Shaping a nanobody against a Corynebacterium DUF4258 protein

The starting design is a nanobody, a single antibody domain with three binding loops (CDR1, CDR2 and CDR3). It has no dependable predicted position on its target, a DUF4258 domain-containing protein from Corynebacterium, whose sequence here may cover just one domain.

Target: MTSELVLTAHARRRMRQRGISQNEILQVLRDPETRFPGKSPGTTQYRKKLGNVICVVAVDDEYPWKIVTVFSVEEGF

Starting design: DVQLVESGGGVVQPGGSLRLSCVASGYTVSTNHQGWYRQAPGKEREKVAHINPFGRTTYADSAKGRFTISRDESKNTVYLQMNSLRPEDTAAYYCRALVPGLLRQYWGQGTLVTVSS

A model of the two together, with the target as the first chain:
């Protein structure tokens, strides 16, 4: 948490709501299976199957990595 | 190891053009985030341009309409085309990469651009 990532209050709430851990967020960012443009300008969505498909939305041009939101989807979506 | 090497800086008259290059190694430019920043003496380093993995670009207000960021996958290189240069564009220009797989940012050594009569 205190190294590579900045978790917004919204992202932390979504992590709690969805049962998504910081370790899962790191796994998605380190080795994404797919990526899409985020809905908001200047963001990118990264996805990886870790049981469910974990989805991470991050700001394109910030460091440390700023996480806007997270969610999960079932495979086959 | 990740390495970024800038080139193409120099001295140019107002109204002139320069093309900066940033050759990357240790990662692929087309699947990562690339940007150009600049720092003039006595000023904070500022963003100039950014290109994301999908080719979407953003520019600082001071650069819009004059500068274009682009990349060439075959050469693993990022460019900044600078047109209509002004004395206030004088700065050290730095290439910057955000590499998700390494969760790190990387900077080049910089290339100096001087715009003067």
């Amino acid at each position: 948490m205190t190294s590579e990532l900045v978790l917004t209050a919204h992202a932390r709430r979504r992590m709690r709501q969805r049962g998504i851990s910081q370790n899962e967020i790191l796994q998605v960012l380190r080795d994404p299976e797919t990526r899409f443009p985020g809905k908001s300008p200047g963001t990118t969505q990264y996805r990886k199957k870790l049981g469910n498909v974990i989805c991470v939305v991050a700001v394109d041009d910030e460091y440390p990595w700023k996480i806007v939101t997270v969610f999960s989807v079932e495979e086959g979506f | 190891d990740v390495q970024l090497v800038e080139s193409g800086g120099g001295v140019v008259q107002p109204g002139g053009s320069l093309r900066l290059s940033c050759v990357a190694s240790g990662y692929t430019v087309s699947t990562n985030h690339q940007g150009w920043y600049r720092q003039a003496p006595g000023k904070e380093r500022e963003k100039v341009a950014h290109i994301n993995p999908f080719g979407r670009t953003t520019y600082a207000d001071s650069a819009k309409g004059r500068f274009t960021i682009s990349r060439d996958e075959s050469k693993n290189t990022v460019y900044l085309q600078m047109n209509s240069l002004r004395p206030e564009d004088t700065a050290a220009y730095y290439c910057r990469a955000l590499v998700p797989g390494l969760l790190r940012q990387y900077w080049g050594q910089g290339t100096l651009v001087t715009v003067s009569s």

All structures are computed rather than measured, and each effect rests on the score a structure prediction gives the interface. Residues are numbered sequentially along each chain, not by an antibody convention. Substitutions are always in the binder, and each design is built on and compared with the template, the best design so far.

Design 1. Problem: Phe54Tyr adds a hydroxyl in CDR2, and Val99Ile adds a methyl group in CDR3. Neither original residue has a known partner. What do these small additions do? Solution: They are predicted to impair binding and are dropped. The model still cannot place the binder, so no contact explains the loss.

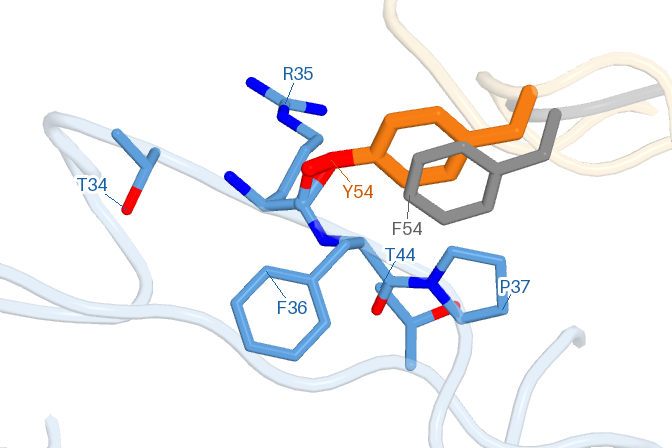
Phe54Tyr with target residues Arg35, Phe36, Pro37 and Thr44, showing the old side chain in gray, the new in orange and the target's residues in blue. Dashes in these pictures mark polar contacts in a single prediction; the text goes by what most predictions agree on, which may be fewer bonds.

Design 2. Problem: Leu98Phe and Gly101Leu enlarge two CDR3 residues that have no established contacts. How does a bulkier, greasier loop fare? Solution: It is inferior by the score, and the template stays. The pose remains uncertain, and either substitution could be responsible.

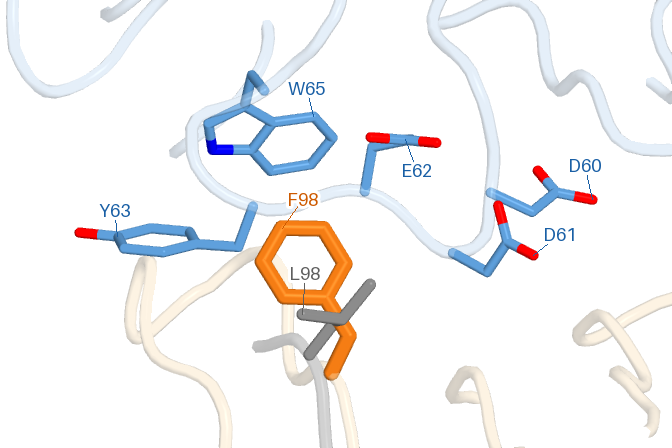
Leu98Phe with target residues Asp61, Tyr63 and Trp65.

Design 3. Problem: Gly101Phe and Leu103His put two rings into CDR3, one nonpolar and one polar, again at positions without known partners. What follows? Solution: Predicted binding weakens, so neither is kept. No reliable complex emerges to show why.

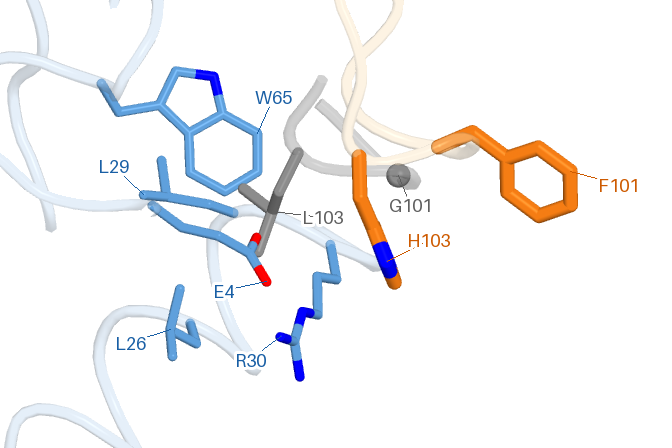
Leu103His and Gly101Phe with target residues Leu26, Leu29, Arg30 and Trp65.

Design 4. Problem: Asn52Asp brings a negative charge to CDR2, while Gln105Tyr swaps a CDR3 amide for an aromatic ring. The old contacts are unknown. How does the pair compare? Solution: The score puts it below the template, which is retained. With the binder still unplaced, the effects of charge and ring cannot be separated.

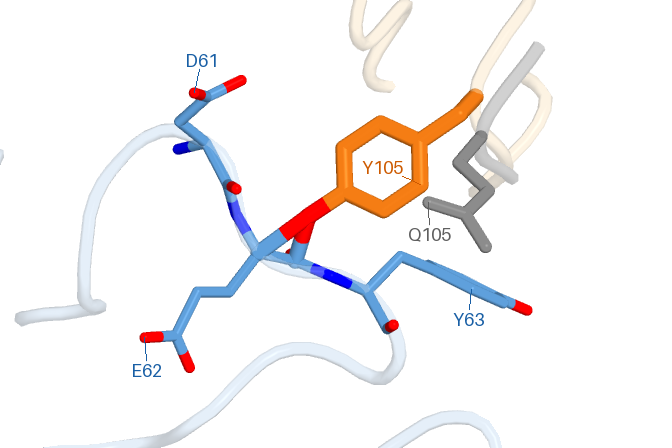
Gln105Tyr with target residues Asp61, Glu62 and Tyr63.

Design 5. Problem: Arg96Tyr and Gln105Leu replace two polar CDR3 side chains, neither with a defined contact, and remove a positive charge. What does this more hydrophobic loop do? Solution: It is predicted to impair binding and is set aside, with no trustworthy pose to suggest a cause.

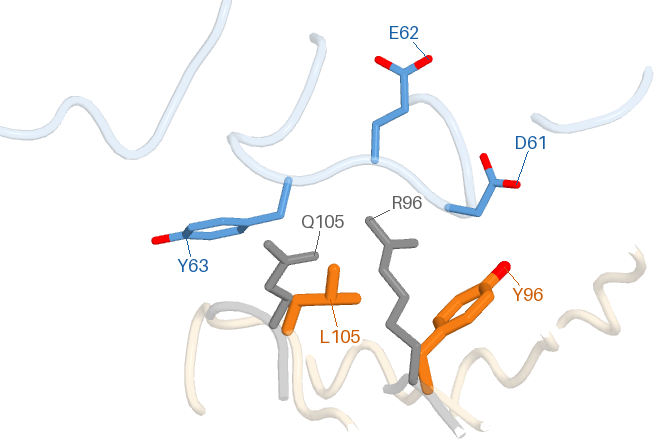
Arg96Tyr and Gln105Leu with target residues Asp61, Glu62 and Tyr63.

Design 6. Problem: Gly101Val alone replaces a flexible CDR3 glycine, whose surroundings are unknown, with a branched residue. Does restricting the backbone matter? Solution: The score is essentially unchanged, and glycine stays. Valine brings no definite pose either.

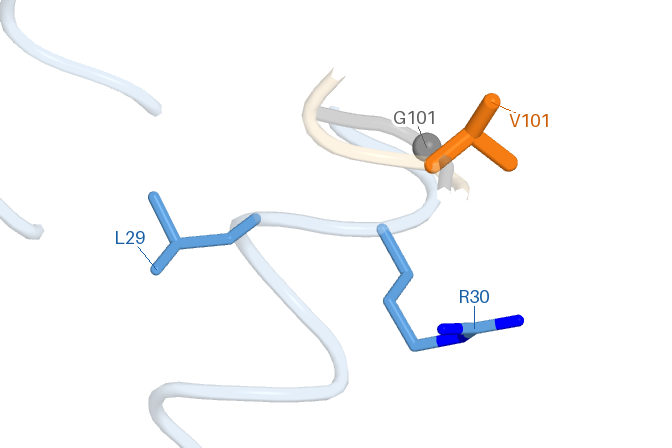
Gly101Val with target residues Leu29 and Arg30.

Design 7. Problem: His50Arg places a long, positive side chain in CDR2, and Gly101Ile a branched one in CDR3. Neither position has a known partner. What is the result? Solution: This design is inferior by the score and is discarded. Since the similar valine at 101 is neutral, Arg50 is the likelier cause, but no pose or single substitution confirms that.

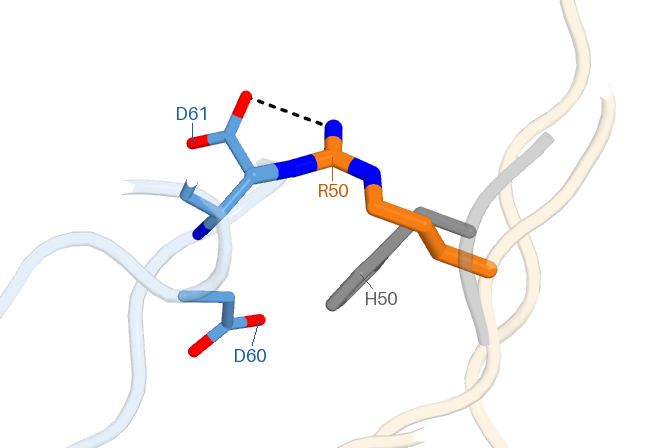
His50Arg with target residues Asp60 and Asp61.

Design 8. Problem: Gly101Leu, one half of design 2, now comes alone at this still unplaced position. What does it contribute? Solution: Predicted binding is about level with the template, which stays, and the pose is still unresolved. This suggests that the loss in design 2 comes from Leu98Phe, by itself or in combination.

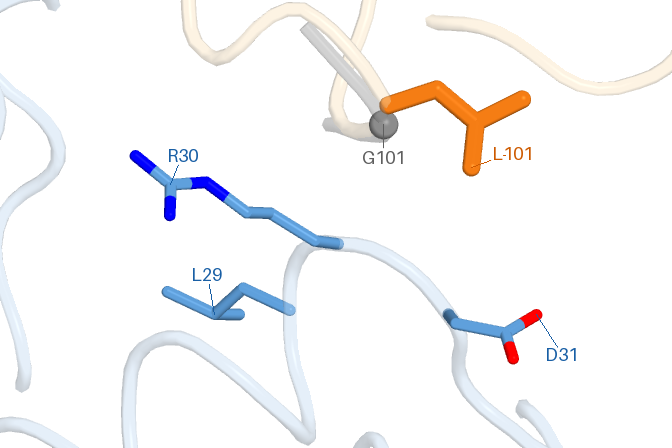
Gly101Leu with target residues Leu29, Arg30 and Asp31.

Design 9. Problem: Phe54Tyr and Thr58Tyr give CDR2 two tyrosines, which can both pack and hydrogen bond, where no contacts are yet defined. How does the score respond? Solution: It favors the template, so both are dropped. Neither tyrosine has a dependable partner.

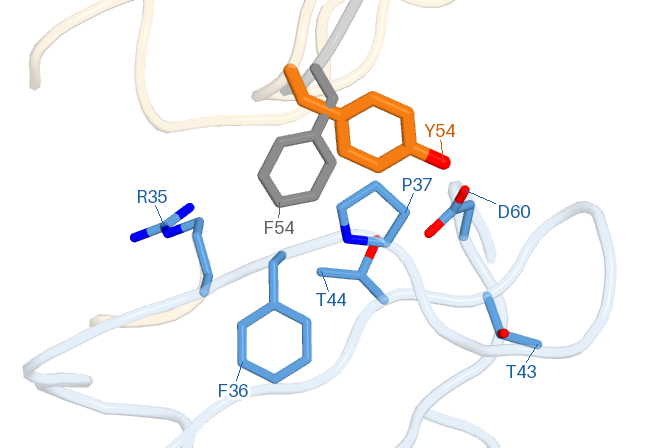
Phe54Tyr with target residues Arg35, Phe36, Pro37 and Thr44.

Design 10. Problem: Phe54Tyr in CDR2 joins Leu98Phe in CDR3, both at positions lacking known contacts. How do they behave together? Solution: The pair is predicted to impair binding, again without a settled pose, and is not kept. Each substitution has lost in every pairing, though neither is tested alone.

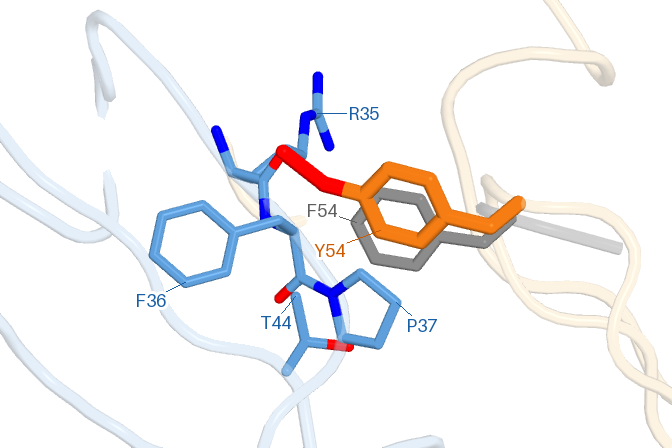
Phe54Tyr with target residues Arg35, Phe36, Pro37 and Thr44.

Design 11. Problem: Pro53Leu removes a rigid ring from CDR2, and Gly101Ala adds a methyl group to CDR3. Neither old residue has an established contact. What comes of altering both backbones? Solution: The design is superior by the score and becomes the template. A pose now appears, with Leu53 against the target's strand residues Arg35 and Thr44, and Ala101 against its helix residue Arg30. Leucine may reach nonpolar parts of those side chains that proline cannot, while alanine may steady its loop. The credit cannot be divided.

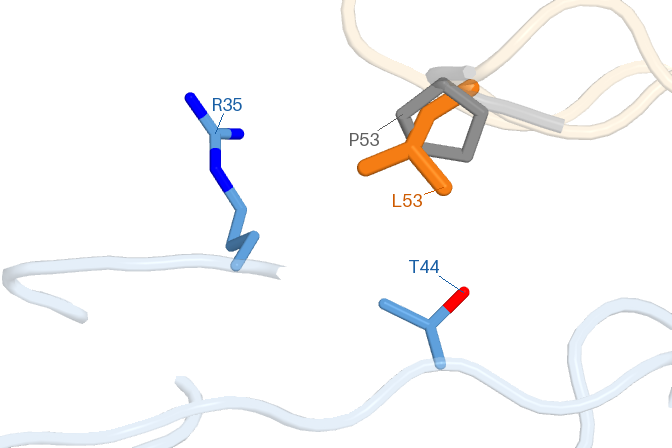
Pro53Leu with target residues Arg35 and Thr44.

Design 12. Problem: In CDR1, His33 hydrogen bonds to the target's Tyr46 and rests against its Asp60. What happens when His33Asn exchanges the ring for a smaller amide? Solution: The substitution is predicted to improve binding greatly and is carried forward. Asn33 gives up the Tyr46 bond and hydrogen bonds to the backbone of Asp60 instead. The compact amide probably lets the binder settle more closely against this target loop.

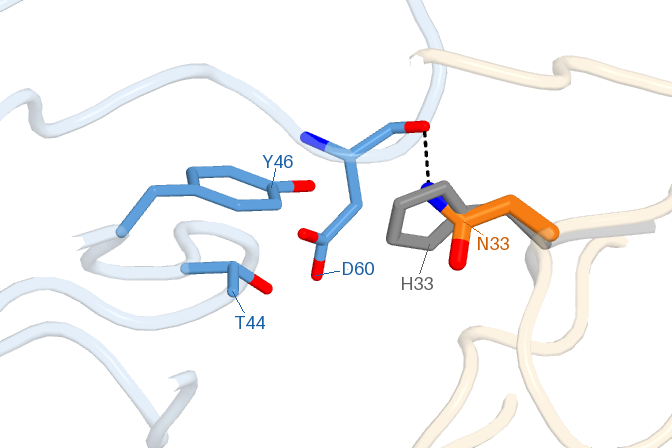
His33Asn with target residues Thr44, Tyr46 and Asp60.

Design 13. Problem: His50 in CDR2 lies against the target's Asp60 and Asp61, and the backbone of Ala101 in CDR3 hydrogen bonds to its Arg30. What do the positive charges of His50Lys and Ala101Arg do? Solution: The result is far inferior by the score, and the template stays. The pose is lost, even though lysine might seem to suit two aspartates. Histidine's shape may matter more than charge, in keeping with design 7, or Arg101 may be repelled by the target's Arg30.

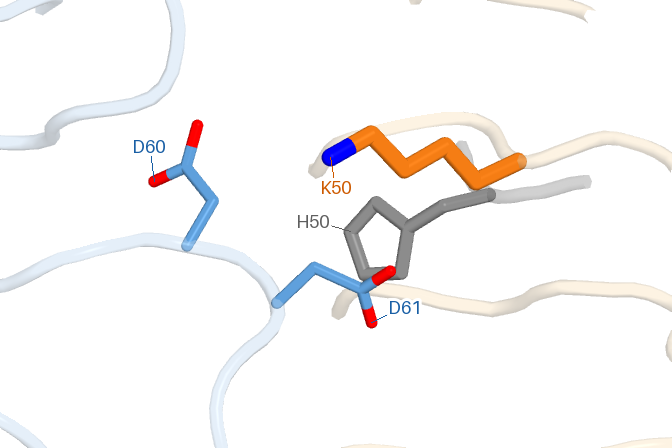
His50Lys with target residues Asp60 and Asp61.

Design 14. Problem: Arg56 in CDR2 has no lasting contact, and Pro100 in CDR3 leans on the target's Trp65. What is the effect of Arg56Met with Pro100Arg? Solution: The pair is predicted to improve binding and forms the new template. Met56 meets the target's Pro37. Arg100 hydrogen bonds to the backbone of the target's Leu29 and lies along Leu29, Pro32 and Tyr46. The binder's Leu103 also gains contact with Leu29, but loses a backbone hydrogen bond to the target's Tyr63. The added contacts seem to outweigh both that loss and Arg100's closeness to the target's like-charged Arg35, though neither substitution is isolated.

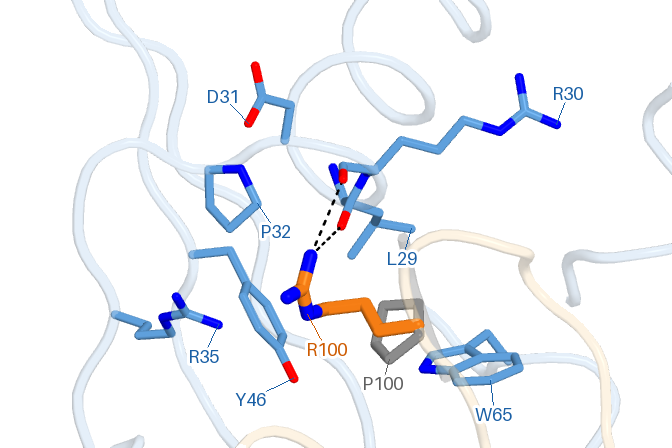
Pro100Arg with target residues Leu29, Pro32, Arg35, Tyr46 and Trp65.

Design 15. Problem: Leu103 in CDR3 nestles against the target's Leu29, Arg30 and Trp65. How does Leu103Tyr, with its larger ring, fare there? Solution: Predicted binding falls sharply, and leucine is retained. The model can no longer place the binder. The spot probably suits leucine's nonpolar, branched shape better than a flat ring with a polar group, which also fits the histidine of design 3.

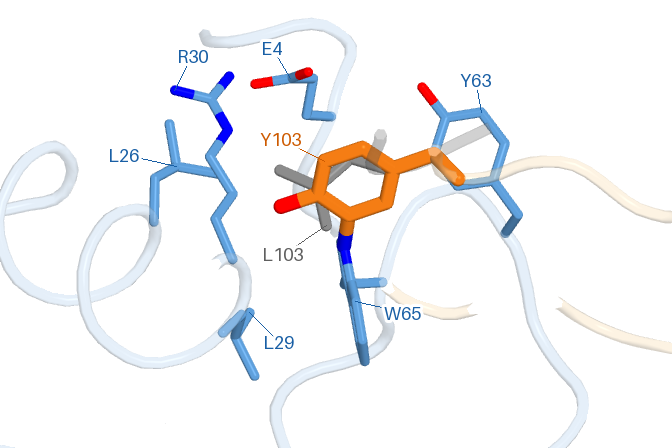
Leu103Tyr with target residues Leu29, Arg30 and Trp65.

Design 16. Problem: In CDR3, Arg96 only grazes the target's Asp61, Glu62 and Tyr63, while Leu103 sits against its Leu29, Arg30 and Trp65. What do Arg96Pro and Leu103Thr bring? Solution: The design is far inferior by the score and is dropped. No reliable pose survives. Threonine may be too short and polar to replace leucine, and proline may distort the base of the loop while removing a positive charge near acidic residues.

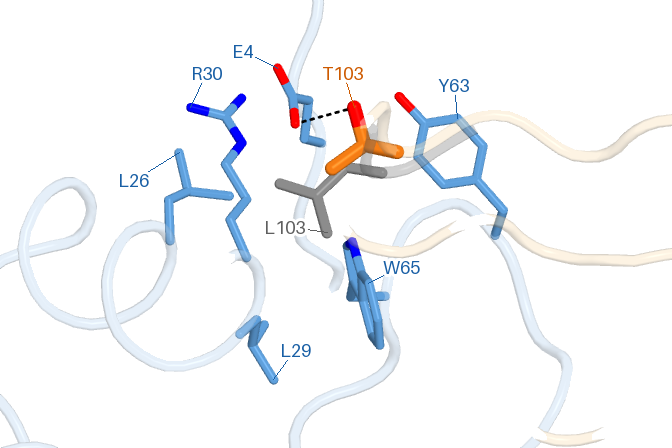
Leu103Thr with target residues Leu29, Arg30 and Trp65.

The best overall is design 14, carrying His33Asn, Pro53Leu, Arg56Met, Pro100Arg and Gly101Ala. It is far superior to the start by the score, and its predicted interface is moderately confident.

Final design: DVQLVESGGGVVQPGGSLRLSCVASGYTVSTNNQGWYRQAPGKEREKVAHINLFGMTTYADSAKGRFTISRDESKNTVYLQMNSLRPEDTAAYYCRALVRALLRQYWGQGTLVTVSS

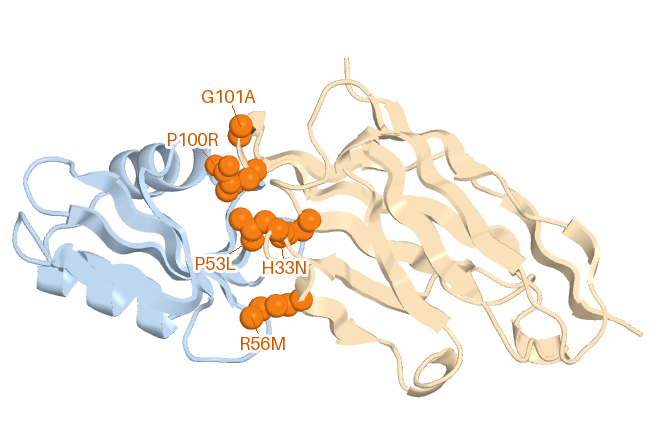
The final complex, with the target in pale blue, the binder in pale orange and the side chains that differ from the start as orange spheres.

The predictions favor a binder that covers three patches. At the target's acidic loop, they favor compact polar side chains: Asn33 and His50 hydrogen bond to the backbone of Asp60, and Asn52 also bonds to that residue. The framework's Lys47 adds a salt bridge to the target's Asp61. On the target's strand surface of Arg35, Phe36, Pro37 and Thr44, they favor the nonpolar Leu53, Phe54 and Met56.

The remaining patch belongs to CDR3. Leu98 covers the target's Asp61, Tyr63 and Trp65, with the binder's Gln105 also on Tyr63. Leu103 fits against the target's Leu29, Arg30 and Trp65, and the long Arg100 reaches the backbone of its Leu29.

The clearest thing to avoid is tyrosine at 103, and no other replacement for that leucine fares well either. On evidence from paired substitutions only, the predictions also disfavor long positive side chains at 50, tyrosine at 54, phenylalanine at 98, arginine at 101, and replacing Arg96 or Gln105.